# Side-chain swaps in a nanobody designed against a thioredoxin family protein

The surface covered by the nanobody consisted of a short helix, the loops on either side of it and a further loop from earlier in the chain. It belonged to a thioredoxin family protein from Desulfobacterales, of which the sequence used may be a single domain. Every structure and every effect on binding described here was predicted by computation, and none was measured.

Target sequence: MGEPIEAEKPQGLEVKVLGPGCPNCEKLEQMVYQVMETENIIGSVEHVRDLEEIASYGLVGLPALVINGEVKSVGRFPRESQLRDWFEQAAVHGH

Starting nanobody: DVQLQASGGGSVQAGGSLRLSCVASQNFSLLHVTGWYRQVPGSQRERVALIFGDHTSYAGSVEGRFTISRDNAKNSIYLQMNNLKPEDSAVYYCRAISGGSYWGQGTQVTVSS

Here is the predicted structure of the unmutated complex.
């Protein structure tokens, strides 16, 4: 009997970096890509620059990080270890 | 509750200029994205210009002719409209966005050829 066919994972994490193009916004996006690659996390990363869309989140600071629709960081630059924890937590829920 | 009051509309000939003003109540936050929209009867409101901090965004049809600015000390935003065209005729609304939206009452701009 062959191994059970593993269902294709749901398309992985949906990560959004909110910011209209500040240096910290760009650095945050780069760190997100690096952590996803290092941890072999499948997902999408969108840098949302549209002011109307950013404003709809009602946030009190930028950049902001949104993972699977949940705001994780506002107005600060998270540590890489915190980002890994958030990604692992979100992957467990999605899997 | 944020209340917005727009003013500065009027009638001008094509090529003219107008400056719109919008003053907000004391609850106006520095973190609001603010700006201007316009509407002609029978159409949807269209975005004209937005400002947040030093970042601005313009509709392509007004870029180079309109300038948005914000004076946080006066709790106000402005739209300088230069080289006006008949196509710019509309009711102009100011808006503040932070989660939800707050809209001002419109101010009419009429540009005659």
């Amino acid at each position: 009997m062959g191994e059970p066919i593993e269902a294709e994972k749901p398309q992985g994490l949906e990560v959004k970096v909110l910011g209209p193009g500040c240096p910290n916004c760009e650095k945050l996006e780069q760190m997100v890509y690096q952590v996803m690659e290092t941890e072999n996390i499948i997902g999408s990363v969108e840098h949302v620059r549209d002011l109307e869309e950013i404003a709809s989140y009602g946030l009190v600071g930028l950049p902001a990080l949104v993972i699977n629709g949940e705001v994780k960081s506002v107005g600060r630059f998270p540590r890489e270890s915190q980002l890994r924890d958030w990604f692992e937590q979100a992957a467990v829920h999605g899997h | 509750d944020v209340q917005l009051q727009a003013s500065g509309g009027g009638s001008v000939q094509a090529g003219g200029s107008l400056r719109l003003s919008c003053v907000a109540s004391q609850n106006f936050s520095l973190l609001h994205v603010t700006g201007w929209y316009r509407q002609v009867p029978g159409s949807q409101r269209e975005r004209v210009a937005l400002i947040f901090g030093d970042h601005t965004s313009y509709a392509g049809s007004v870029e180079g002719r309109f300038t948005i600015s914000r004076d946080n000390a006066k709790n106000s935003i402005y739209l300088q409209m230069n080289n006006l065209k008949p196509e710019d005729s509309a009711v102009y609304y100011c808006r503040a966005i932070s989660g939800g939206s707050y809209w001002g009452q419109g101010t009419q701009v009429t540009v005659s050829s």

Residues are numbered sequentially along each chain, without an antibody numbering scheme. Swaps always refer to the binder, and target residues are labelled as such.

In the starting model, the acidic target E52 formed salt bridges with binder R47 and R95 and a hydrogen bond with binder Y37, while R47 also paired with target D50. Around these lay the nonpolar target residues P20, L51, A55, V60 and L62. Each round altered the parent sequence, meaning the best design up to that point, and was judged against it.

## Round 1. I97Q

Binder I97, in CDR3, rested against target E52 and A55. Following I97Q, the nanobody was predicted to bind less tightly, and the swap was dropped. The variant could not be placed on the target with confidence, so the contacts offered no explanation.

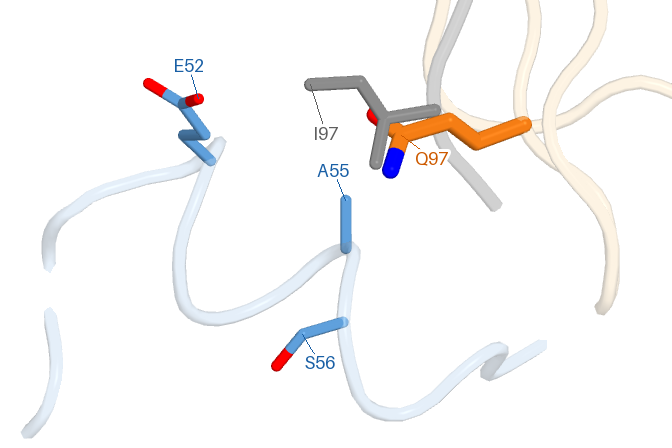
The I97Q swap beside target E52, A55 and S56, with the old side chain in gray, the new one in orange and target residues in blue. Dashes in these pictures mark polar contacts in a single prediction; the text counts only contacts that most of the models share.

## Round 2. F52L/S57G/G99T

In CDR2, binder F52 lay against target L51 and L62, and S57 grazed target L51. The backbone of binder G99 was hydrogen-bonded to that of target A55. According to the model, the three swaps decreased binding, and the parent sequence stayed. No reliable pose emerged. Threonine may have restricted a backbone that needed glycine's freedom, although no single swap could be blamed.

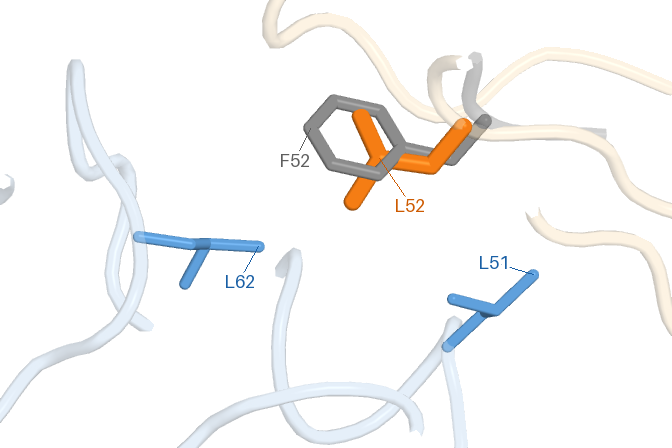
The F52L swap with target L51 and L62.

## Round 3. L31I/S57T/S98T

Binder L31, in CDR1, contacted target V60. Binder S57 only brushed target L51, as S98 did target A55 and G58. Predicted affinity for the variant went down, and it was discarded. Each swap added a branch next to the backbone, which may have been awkward to accommodate, but the pose was too uncertain to tell.

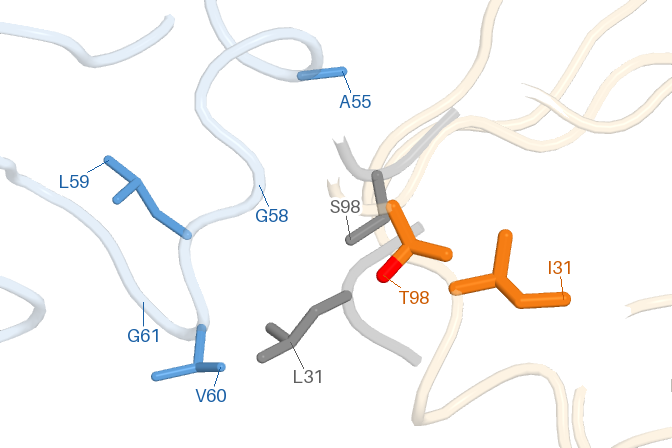
L31I and S98T laid onto the parent's pose, near target A55 and G58 to G61.

## Round 4. V33Y/G99N

Binder V33 sat on target L51 and A55, and G99 made the backbone bond to target A55. With both swaps, binding was likely to be far poorer, so neither was kept. The model gave no dependable complex. Tyrosine may have been too large for the space above the helix, and the glycine had again been lost.

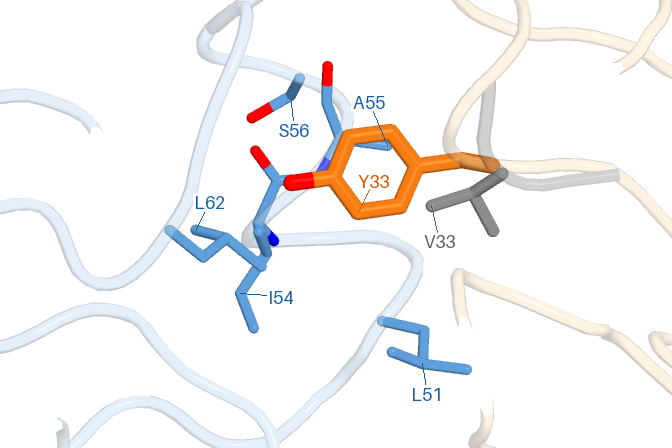
V33Y laid onto the parent's pose, among target L51, I54, A55, S56 and L62.

## Round 5. F52L/S98L

Binder F52 touched target L51 and L62, whereas S98 scarcely reached target A55 and G58. After these swaps the nanobody was expected to bind more tightly, and it became the parent sequence.

Binder L52 held on to target L51 but not L62, L98 settled against target G58, and H55 gained a hydrogen bond to the backbone of target P20. Glycine leaves its backbone exposed, so a leucine plausibly covered target G58 better than serine had. The two swaps were not tested separately.

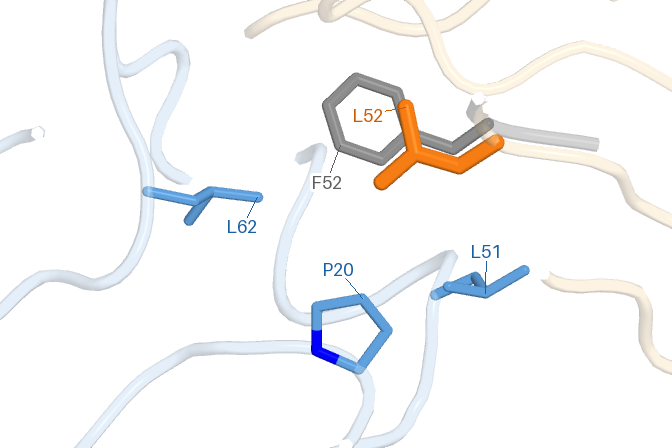
The F52L swap with target P20, L51 and L62.

## Round 6. L52F/L98I/G99R

Binder L52 contacted target L51, L98 covered target G58, and G99 bonded to target A55. The model indicated that the swaps greatly decreased binding, and they were rejected. No trustworthy pose was obtained. Phenylalanine at 52 had been compatible with the starting complex, so suspicion fell more on the CDR3 changes, particularly another replacement of G99.

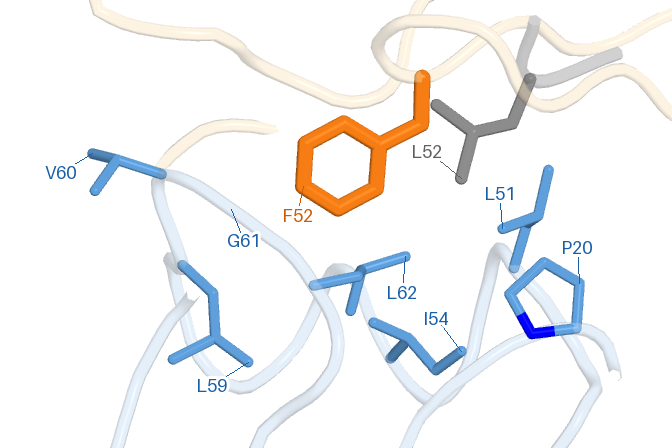
The L52F swap among target P20, L51, I54 and L59 to L62.

## Round 7. L31F/V33L/G53L

Binder L31 touched target V60, V33 touched target L51 and A55, and G53 had no stable partner. Predicted affinity went up, and all three swaps entered the parent sequence.

Binder F31 spread across target V60, G61 and L62, while L33 added target E52 to the valine's contacts. Binder L53 merely skimmed target L62. Elsewhere, binder Y37 came to rest on target E52, and H55 lost its hydrogen bond. Fuller nonpolar coverage of the loop and helix probably accounted for the gain, though the individual shares were unknown.

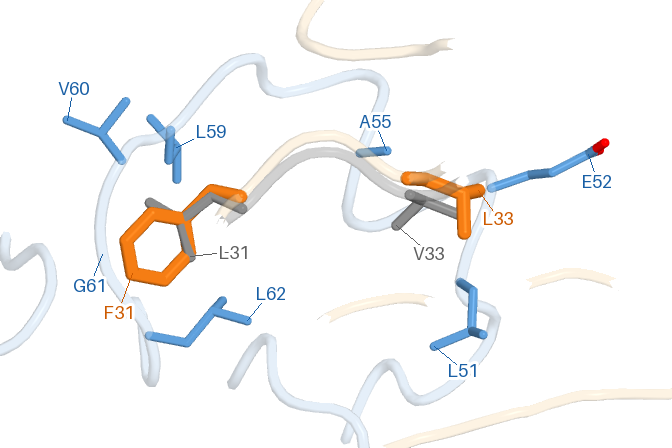
L31F and V33L with target L51, E52, A55 and L59 to L62.

## Round 8. L33F/L53T

Binder L33 lay on target L51, E52 and A55, and L53 lightly touched target L62. With these swaps, binding was likely to be much poorer, and the parent sequence was retained.

Both new residues kept the same partners, but binder F31 lost target V60 and G61, and L98 lost target G58. New contacts from binder H32 to target V60, and from binder L52 to target I54 and L62, apparently did not compensate. As in round 4, a ring at 33 may have been too bulky, here shifting its neighbours off the target loop.

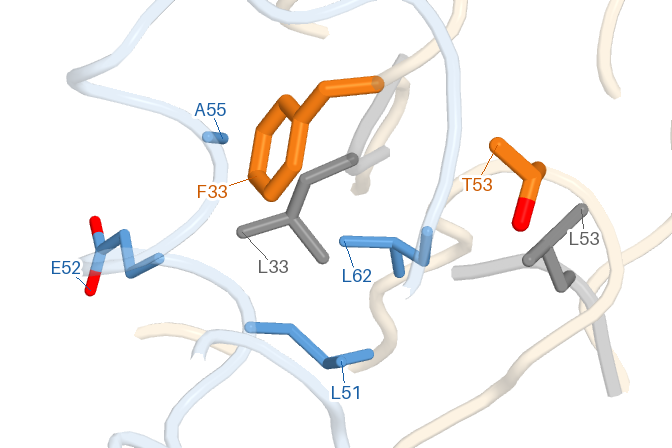
L33F and L53T with target L51, E52, A55 and L62.

## Round 9. S57R

Binder S57 made only glancing contact with target L51. Following S57R, the nanobody was predicted to bind more tightly, and the swap was carried forward. The arginine lay against target L51 and hydrogen-bonded to the backbone of target R49. Its long aliphatic stem and polar tip seemed to suit a site where a hydrophobic side chain adjoined accessible backbone.

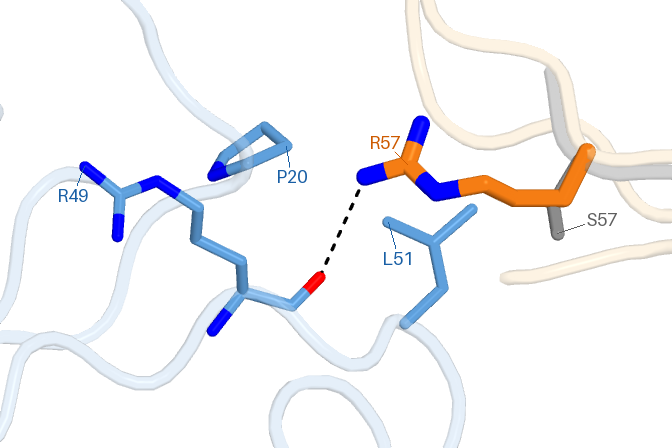
The S57R swap with target P20, R49 and L51.

## Round 10. S29R

Binder S29, in CDR1, grazed target V60. According to the model, S29R left binding essentially unaffected, and it was not adopted. The arginine found no lasting partner, suggesting that this position lay at the margin of the interface.

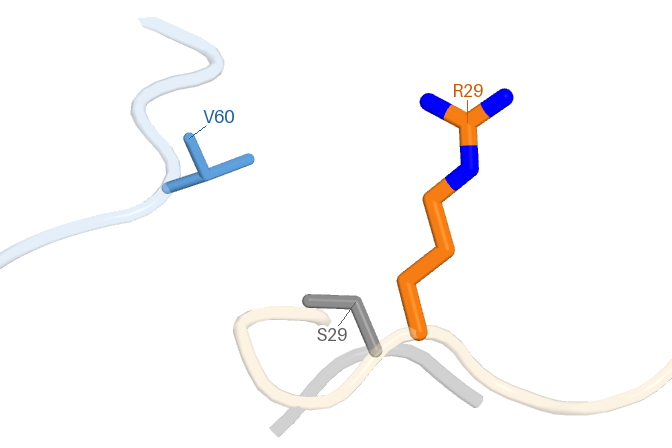
The S29R swap near target V60.

## Round 11. L33Y/L50V/H55R

Binder L33 covered target L51, E52 and A55, L50 lightly touched target L51 and E52, and H55 rested on target P20. Predicted affinity fell steeply, and the variant was set aside. Its placement was uncertain and the swaps could not be separated, but the result agreed with the earlier signs that position 33 had little room for a ring.

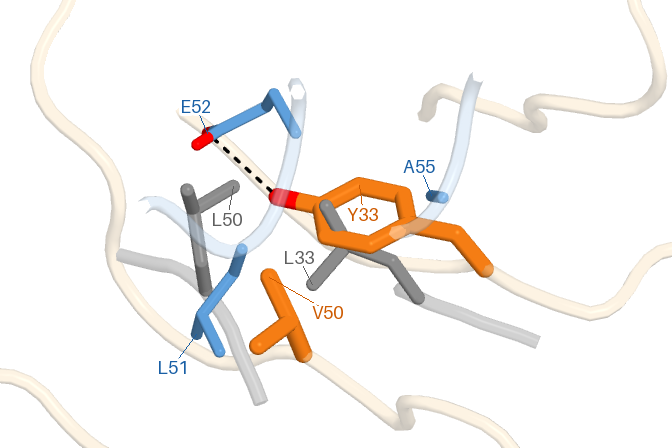
L33Y and L50V with target L51, E52 and A55.

## Round 12. L98E

Binder L98 lay over target G58. With L98E alone, binding was likely to be far poorer, so leucine stayed. The glutamate made no persistent contact. A carboxylate is costly to strip of water and probably could not replace the leucine's nonpolar cover on this uncharged stretch of loop.

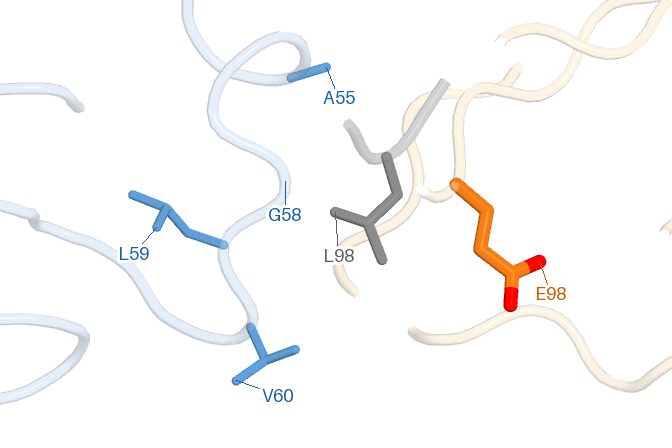
The L98E swap with target A55, G58, L59 and V60.

## Round 13. F31A/G99L

Binder F31 spanned target V60, G61 and L62, and G99 supplied the backbone bond to target A55. After both swaps the nanobody was expected to bind much less tightly, and they were dropped.

Binder A31 contacted target G58 instead, L99 had no stable contact, and I97 lost target A55. Binder L52 picked up target I54 and A55, and L53 picked up target V60. The nanobody appeared to have shifted once both the ring and the backbone bond were gone.

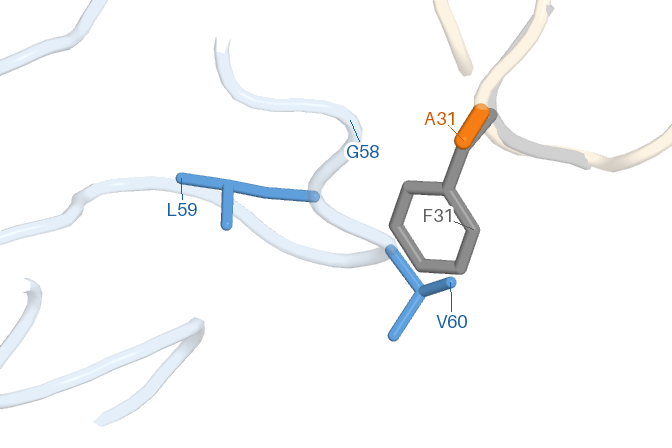
F31A near target G58, L59 and V60, with the old binder laid onto the new pose.

## Round 14. I97V

Binder I97 now rested on target A55. In the model, I97V left binding about the same, and the parent sequence stood. Valine kept that contact, and binder L50 closed onto target E52. The isoleucine's extra carbon therefore seemed dispensable.

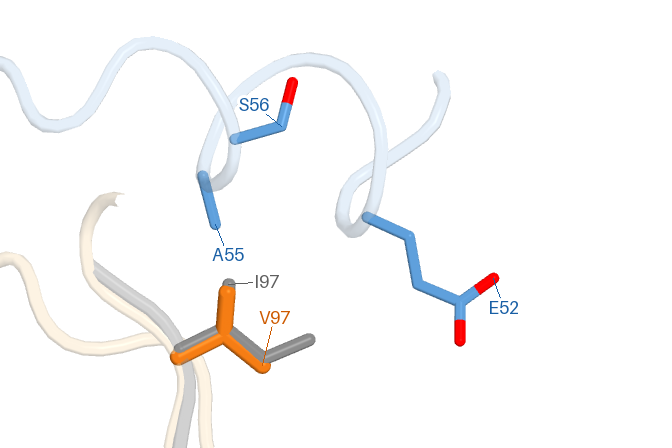
The I97V swap with target E52, A55 and S56.

## Round 15. R57D/L98N

Binder R57 engaged target L51 and the backbone of target R49, while L98 covered target G58. Predicted affinity went down, and neither swap was retained.

Binder N98 stayed on target G58 and added a hydrogen bond to the backbone of target L59, but D57 barely reached target L51. The short aspartate lost the arginine's hydrogen bond and brought negative charge toward an already acidic surface, which may have outweighed any benefit from the asparagine.

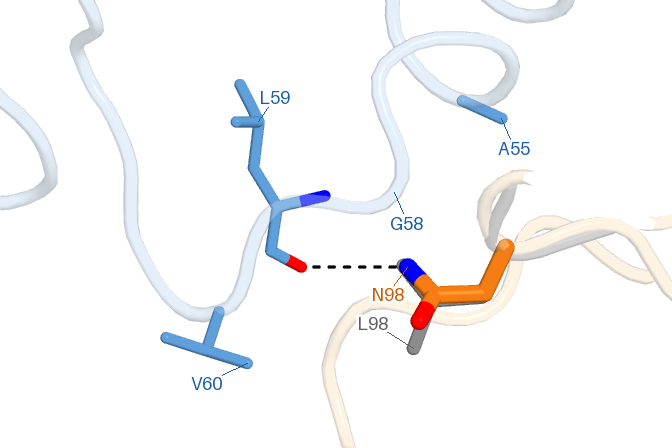
The L98N swap with target A55, G58, L59 and V60.

## Round 16. F31I/R57W

Binder F31 lay across target V60 to L62, and R57 bridged target R49 and L51. With these replacements, binding was likely to be much poorer, and the variant was rejected.

Binder I31 reached only target V60, W57 hardly touched target L51 and made no hydrogen bond, and G99 lost its bond to target A55. Binder L52 and L53 gained target I54 and L62, respectively. Hydrophobic bulk alone apparently replaced neither the flat ring at 31 nor the flexible donor at 57.

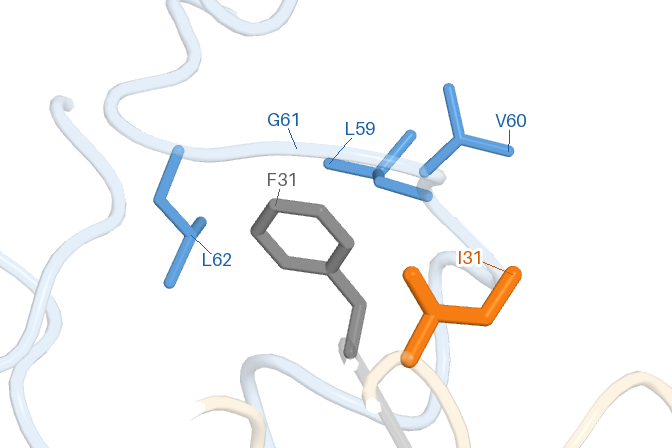
The F31I swap with target L59, V60, G61 and L62.

## Round 17. H55V/R57I

Binder H55 sat on target P20, and R57 contacted target L51 and the R49 backbone. Following these swaps, the nanobody was predicted to bind less tightly, so the parent sequence was kept. Binder V55 still touched target P20 and I57 still touched target L51. The hydrogen bond to target R49 had disappeared, making it the likeliest source of the difference.

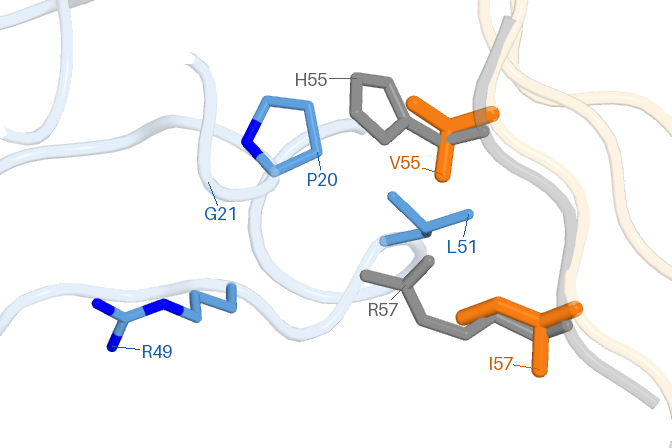
H55V and R57I with target P20, G21, R49 and L51.

## Round 18. T34L/I97Q/G100P

Binder I97 contacted target A55, whereas T34 and G100 had no regular contact with the target. According to the model, the three swaps increased binding, and the variant became the parent sequence.

Binder Q97 stayed on target A55 and L50 closed onto target E52, but L34 and P100 remained off the target. These contacts did not explain the gain, since round 14 had given similar ones without benefit. Proline may have stiffened CDR3, or leucine may have improved the nanobody's own packing. I97Q alone had been unfavorable in round 1, so its effect either depended on context or was offset here.

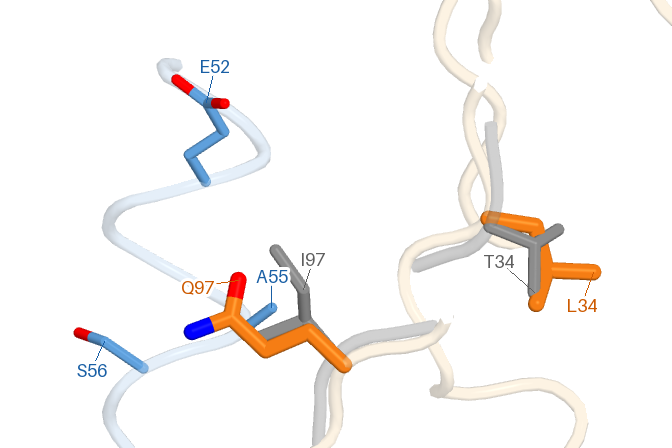
I97Q and T34L, shown with target E52, A55 and S56.

## The resulting design and the target's preferences

The best design overall came from round 18 and carried L31F/V33L/T34L/F52L/G53L/S57R/I97Q/S98L/G100P. Its interface was modelled with confidence, and its predicted binding was far better than that of the start.

Final nanobody: DVQLQASGGGSVQAGGSLRLSCVASQNFSLFHLLGWYRQVPGSQRERVALILLDHTRYAGSVEGRFTISRDNAKNSIYLQMNNLKPEDSAVYYCRAQLGPSYWGQGTQVTVSS

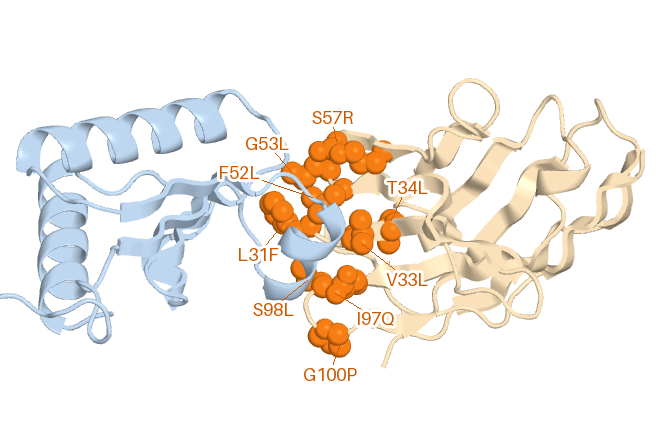
The final complex, with the target in pale blue, the binder in pale orange and side chains that differ from the start as orange spheres.

The predictions favored a nonpolar frame around a charged centre. At the centre, binder Y37, R47 and R95 held target E52, with R47 also pairing with target D50, although these binder residues were never varied. Around them, the preferred side chains were phenylalanine at 31 over target V60 to L62, leucine at 33 on the helix, leucines at 50 and 52 against target L51, and leucine at 98 over target G58. Binder H55 covered target P20. Position 57 was best served by arginine, which lay on target L51 and, in the final model, bonded to the backbones of both target P20 and R49. Position 97 accepted several side chains against target A55, depending on context.

The predictions argued against glutamate at 98, most directly because it was tested alone. They also disfavored rings at 33, smaller side chains at 31, and the loss of arginine at 57, though these were seen only in combinations. The same caveat applied to binder G99, but every variant that replaced it was predicted to bind less well, so the models favored keeping this glycine and its backbone bond to target A55.